A nanobody variant series against a Bacteroidota pyrophosphokinase

The surface covered by the binder was mostly loop, with short stretches of strand and helix, on 2-amino-4-hydroxy-6-hydroxymethyldihydropteridine pyrophosphokinase from Bacteroidota. The binder was a 119-residue nanobody (VHH). All structures and binding effects were computed, not measured, and may be mistaken.

Target sequence: MARVFLLLGGNQGDRLKTLSRAKEEITQRIGELKRESSVYETAPWGFEGDAFFLNQLLVVETEMGAEAVLEAALDIENNLGRRRAEQHWAGRSMDIDILLYDNLIVDKKNLSIPHPRLHLRRFALEPLNEIAGDLEHPVLGKTMSTLLLECKDKLTVTALVDK

Starting nanobody: EVQLVESGGGLVKPGGSLRLSCAASGFTYDTLYMAWFRQAPGKEREFVSKINLGGTINYADSVKGRFTISRDNAKNSLYLQMNSLRAEDTAVYYCARVYISEIGYEIIWGQGTLVTVSS

Numbering ran sequentially along each chain, not by an antibody scheme. In the starting model, binder Y33 (CDR1) lay against target V139 and hydrogen-bonded to its backbone. Binder Y105 (CDR3) rested on target P116, H137 and V139 and hydrogen-bonded to the backbone of P114. From the framework, F37 met target I105, E44 met target L104, and W109 hydrogen-bonded to target D107. Each trial introduced mutations into the best nanobody so far, the incumbent.

Trial 1. G104T/Y105W enlarged two CDR3 residues. G104 had grazed target P116, H119 and L120, while Y105 had covered P116, H137 and V139. The call was that predicted binding went sharply down, and the start remained the incumbent. No reliable pose emerged. Threonine may have restricted the loop, or tryptophan may have crowded the site, but the two effects were not separated.

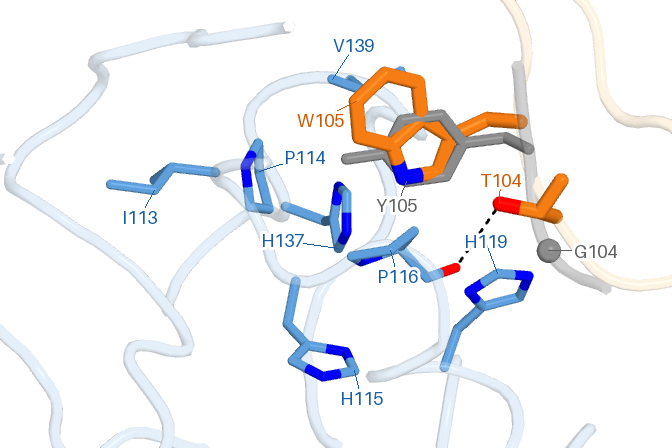
Y105W and G104T, with old side chains gray, new ones orange, and target residues including P114, P116, H137 and V139 blue. Throughout, dashed lines are the polar contacts of just the one model drawn; the text counts only contacts that most of the models share.

Trial 2. L53D/Y105F put a charge on a CDR2 position without steady target contact and removed the hydroxyl from the tyrosine bonded to target P114. Predicted affinity following the pair turned out lower, and it was dropped. The binder could not be placed with confidence, so contacts did not show which mutation was responsible.

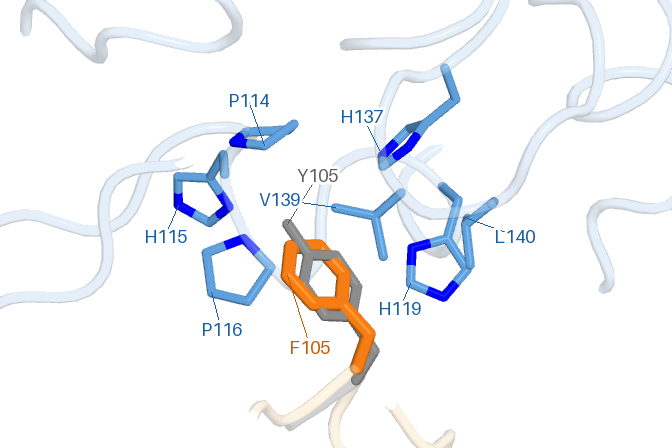
Y105F beside target P114, H115, P116, H137 and V139.

Trial 3. Y33G/I100F removed the CDR1 ring that lay on target V139 and enlarged a CDR3 residue that had brushed target L140. Against the target, the pair was computed to be unfavorable, and the incumbent stood. The pose was uncertain. Losing the packing and hydrogen bond of Y33 was a plausible cause, though I100F may have contributed.

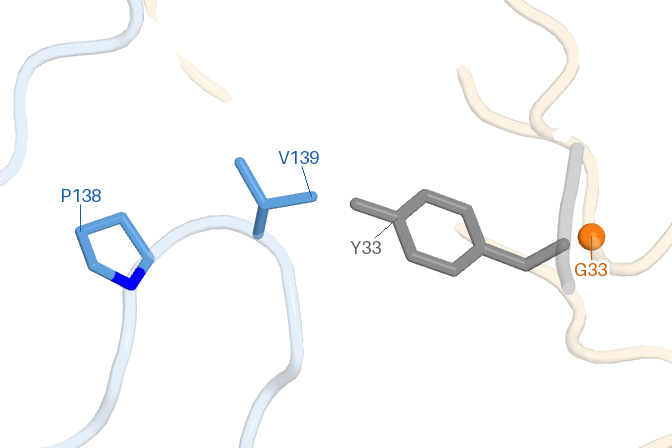
Y33G laid onto the earlier design's pose, near target P138 and V139.

Trial 4. N52W/I103D changed a CDR2 asparagine with no lasting target contact and a CDR3 isoleucine that had skimmed target P116, R117 and L120. The modelled interface afterward was plausibly more stable, and this variant became the incumbent. W52 lightly touched target V139 and L140, and D103 kept the same faint contacts. Tryptophan may have added nonpolar cover, and aspartate may have suited the positive R117, but neither was tested alone.

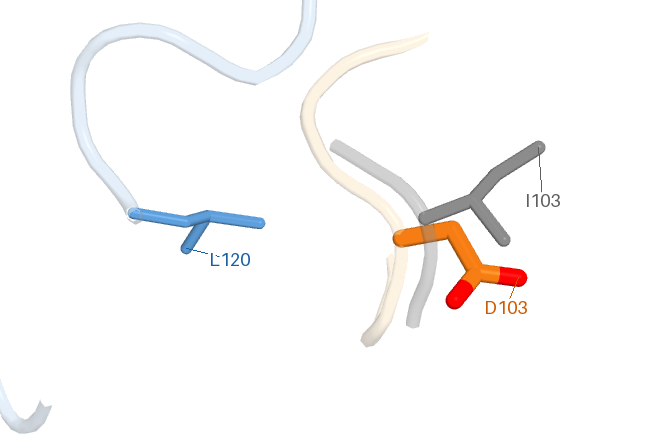
I103D near target L120.

Trial 5. D30N neutralized a CDR1 residue that had no regular partner on the target. With it in the sequence, expected affinity was about unchanged, and it was not kept. N30 also found no partner, which fitted the flat result. Elsewhere, binder Y105 lost the packing on target L140 that it had in the incumbent.

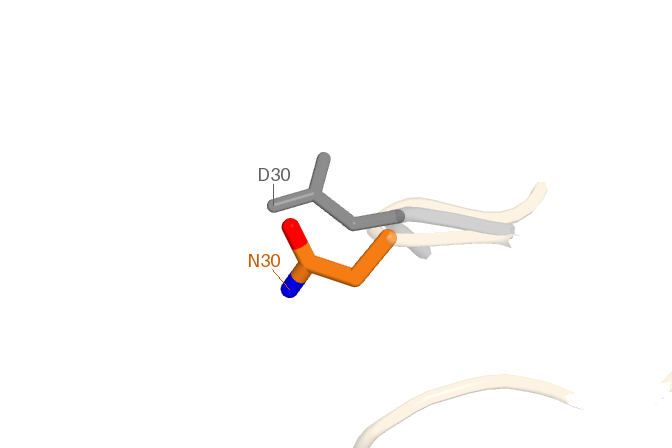
D30N, with no target residue close enough to draw.

Trial 6. W52Y placed a smaller aromatic in CDR2, where tryptophan had brushed target V139 and L140. The call was that predicted binding stayed roughly flat, so W52 remained. Y52 grazed target L140 and G141, and binder Y33 regained packing on V139. Either ring seemed adequate at this edge of the interface.

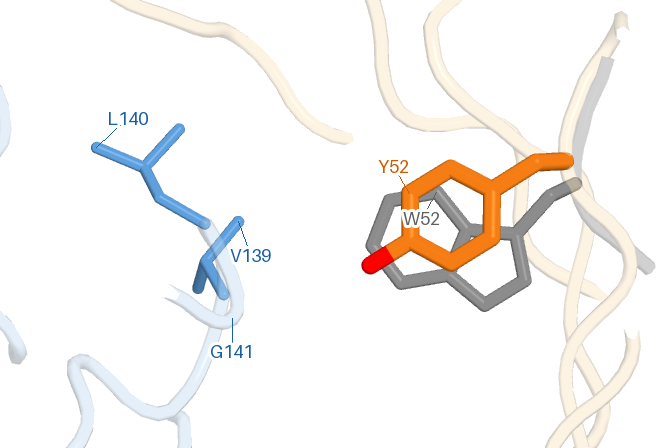
W52Y beside target V139, L140 and G141.

Trial 7. L32R/Y105F altered two residues that both lay against target L140 in the incumbent: a CDR1 leucine and the CDR3 tyrosine bonded to target P114. Computed affinity turned out far lower, and the pair was discarded. No dependable pose was obtained. Placing charged arginine against a leucine may have been costly, although this trial could not apportion the loss.

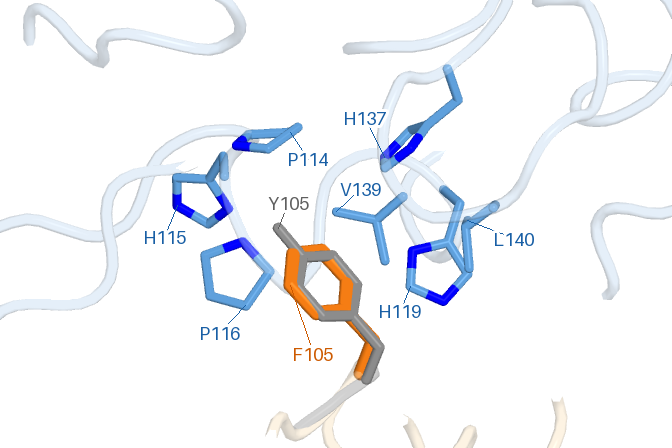
Y105F among target P114, P116, H137, V139 and L140.

Trial 8. Y99E replaced a CDR3 tyrosine that had made no steady contact with the target. Its predicted effect on binding was favorable, and it joined N52W/I103D in the incumbent. E99 made no steady contact either, so the contacts did not explain the gain. An effect on loop shape or overall charge was possible.

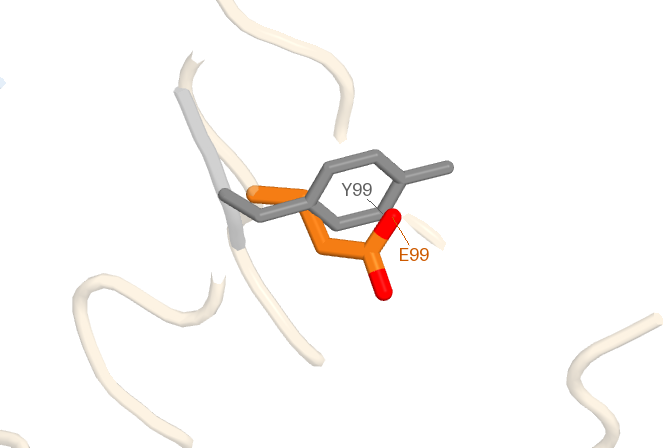
Y99E, with no target residue near enough to show.

Trial 9. Y33N/E102D shortened the CDR1 residue bonded to the backbone of target V139 and a CDR3 glutamate that had just reached target L120. The interface afterward was predicted to be much less stable, and the incumbent held. The model gave no trustworthy placement. Asparagine probably lacked the reach of tyrosine, consistent with trial 3, but again a second mutation clouded the reading.

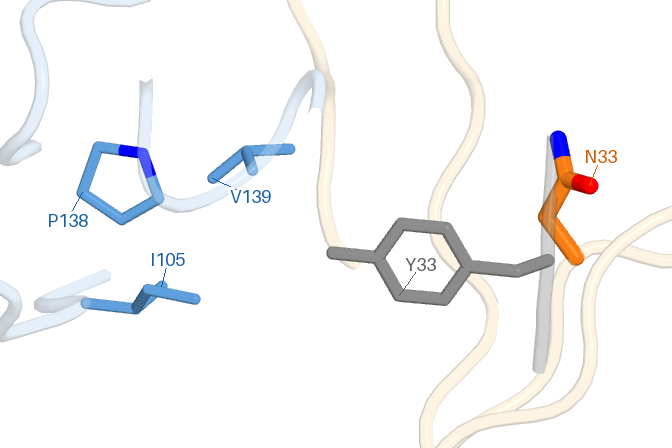
Y33N overlaid on the earlier design's pose, with target I105, P138 and V139.

Trial 10. Y105L exchanged the CDR3 ring for a branched aliphatic side chain. The tyrosine had bonded to target P114 and covered P116, H137, V139 and L140. Once leucine was in the sequence, expected affinity was far lower, and it was rejected. L105 made a backbone-to-backbone hydrogen bond with target P116 and still met P116, V139 and L140. However, the P114 bond and H137 contact were gone, and binder L32 no longer rested on L140. The site appeared to need a broad, flat ring reaching H137.

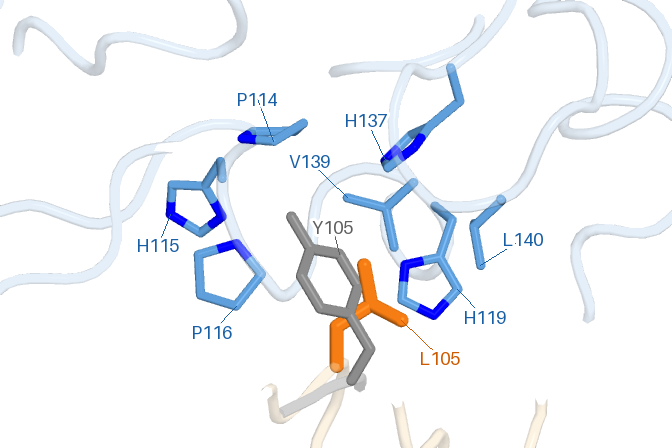
Y105L against target P114, P116, H137, V139 and L140.

Trial 11. W52S/D103P removed the CDR2 ring that had skimmed target V139, L140 and G141, and changed the CDR3 residue whose backbone hydrogen-bonded to target R117 in the incumbent. The call was that predicted binding went steeply down, and neither was retained. The pose was unresolved. Proline lacks an amide hydrogen and constrains the backbone, so it may have disrupted that bond, while serine offered little nonpolar surface.

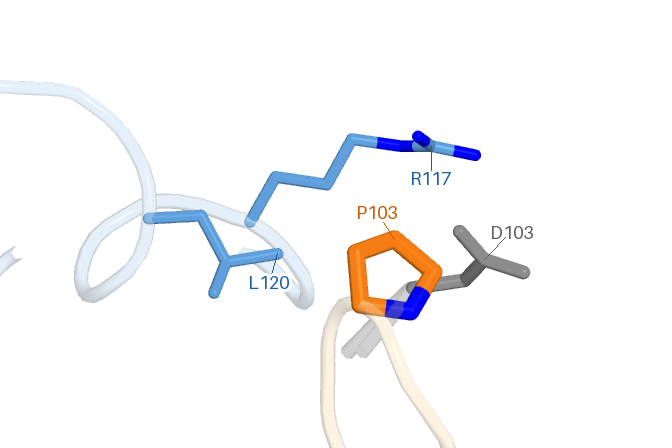
D103P near target R117 and L120.

Trial 12. K50N shortened and neutralized a CDR2 lysine that had only grazed target P138. Modelled affinity following it turned out far lower, and K50 stayed. No convincing pose remained. So faint a contact did not explain so large a loss; the lysine may have supported neighbouring binder residues or contributed through its charge.

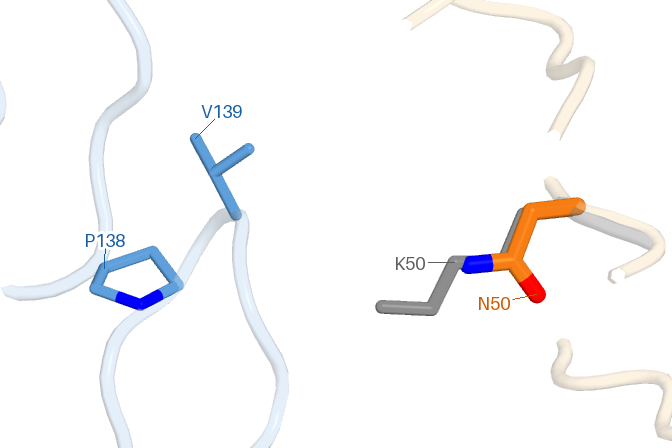
K50N laid onto the earlier design's pose, beside target P138 and V139.

Trial 13. D30N/Y105F changed the CDR1 aspartate without steady target contact and the CDR3 tyrosine that bonded to target P114 and covered P116, H137, V139 and L140. The computed interface afterward was plausibly more stable, and both mutations entered the incumbent. N30 still had no partner. F105 gave up the P114 bond but kept the packing, added target H115, and formed a backbone-to-backbone hydrogen bond with P116. These contacts and the flat trial 5 hinted at a better-seated ring, though Y105F was never isolated. The losses in trials 2 and 7 may thus have reflected its companion mutations or the earlier backgrounds.

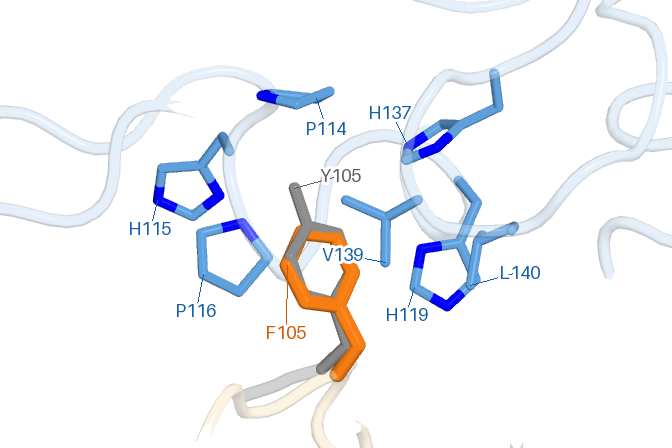
Y105F with target P114, H115, P116, H137, V139 and L140.

Trial 14. I100L/F105Y reshaped a CDR3 residue that had brushed target H119 and L140, and restored the hydroxyl on the ring covering H115, P116, H137, V139 and L140. Once both were in the sequence, predicted affinity was lower, and the incumbent stood. L100 grazed only target L140. Y105 recovered the P114 bond and met H119, but lost H115 and the backbone bond with P116. That trade may have been unfavorable, although I100L could also have contributed.

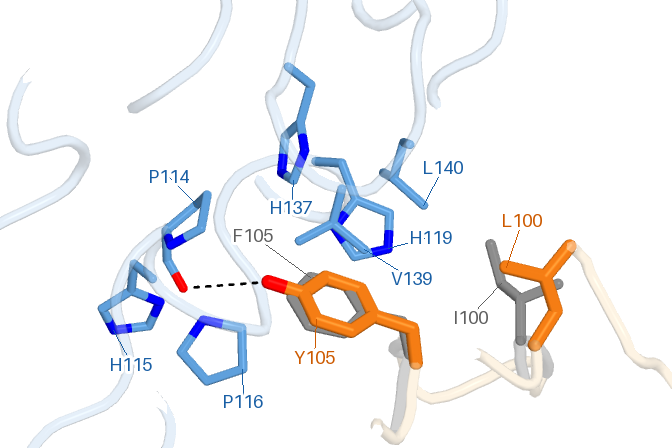
F105Y and I100L near target P114, H115, P116, H119 and L140.

Trial 15. F105D put a small acid in place of the CDR3 ring spanning target H115, P116, H137, V139 and L140. The call was that predicted binding went far down, and F105 was kept. The binder could not be positioned reliably. Aspartate probably left this largely nonpolar site unfilled and carried a charge that was costly to bury.

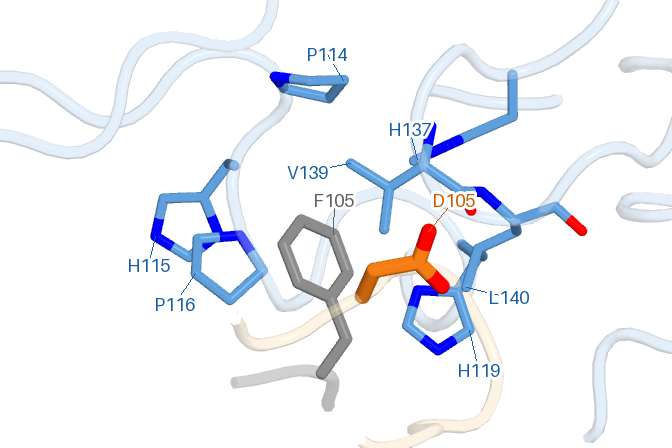
F105D overlaid on the earlier design's pose, among target H115, P116, H137, V139 and L140.

The best design overall came from trial 13 and carried D30N/N52W/Y99E/I103D/Y105F. Its predicted binding was far better than that of the start, and its interface was modelled with confidence.

Final nanobody: EVQLVESGGGLVKPGGSLRLSCAASGFTYNTLYMAWFRQAPGKEREFVSKIWLGGTINYADSVKGRFTISRDNAKNSLYLQMNSLRAEDTAVYYCARVEISEDGFEIIWGQGTLVTVSS

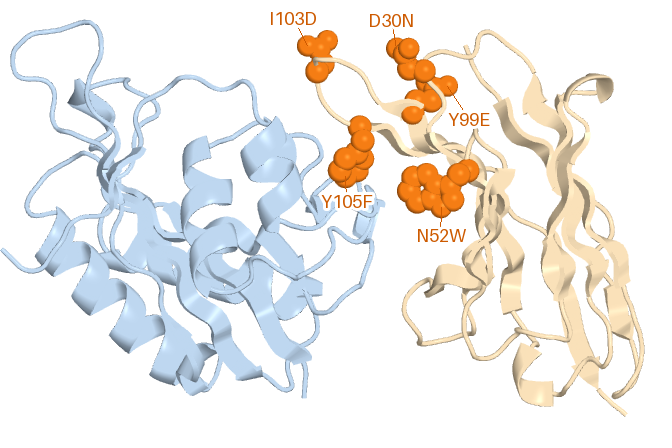
The whole final complex, with the target pale blue, the binder pale orange, and side chains that differ from the start as orange spheres.

The predictions favored a six-membered aromatic ring at binder position 105, spread over target H115, P116, H137, V139 and L140. Phenylalanine served in the best design and tyrosine was workable, whereas leucine and aspartate were strongly disfavored. They also favored keeping binder K50, and Y33 with its hydrogen bond to the backbone of target V139, although Y33 was only changed in pairs. Tryptophan or tyrosine suited binder position 52 near target G141, and acids at 99 and 103 accompanied gains. Binder F37 on target I105, E44 on target L104, and I107 and W109 on target D107 completed the interface but were never varied. On the less certain evidence of paired mutations, the predictions favored avoiding small residues at binder positions 33 and 52, charges at 32 and 53, proline at 103, and added bulk at 104 and 105 together.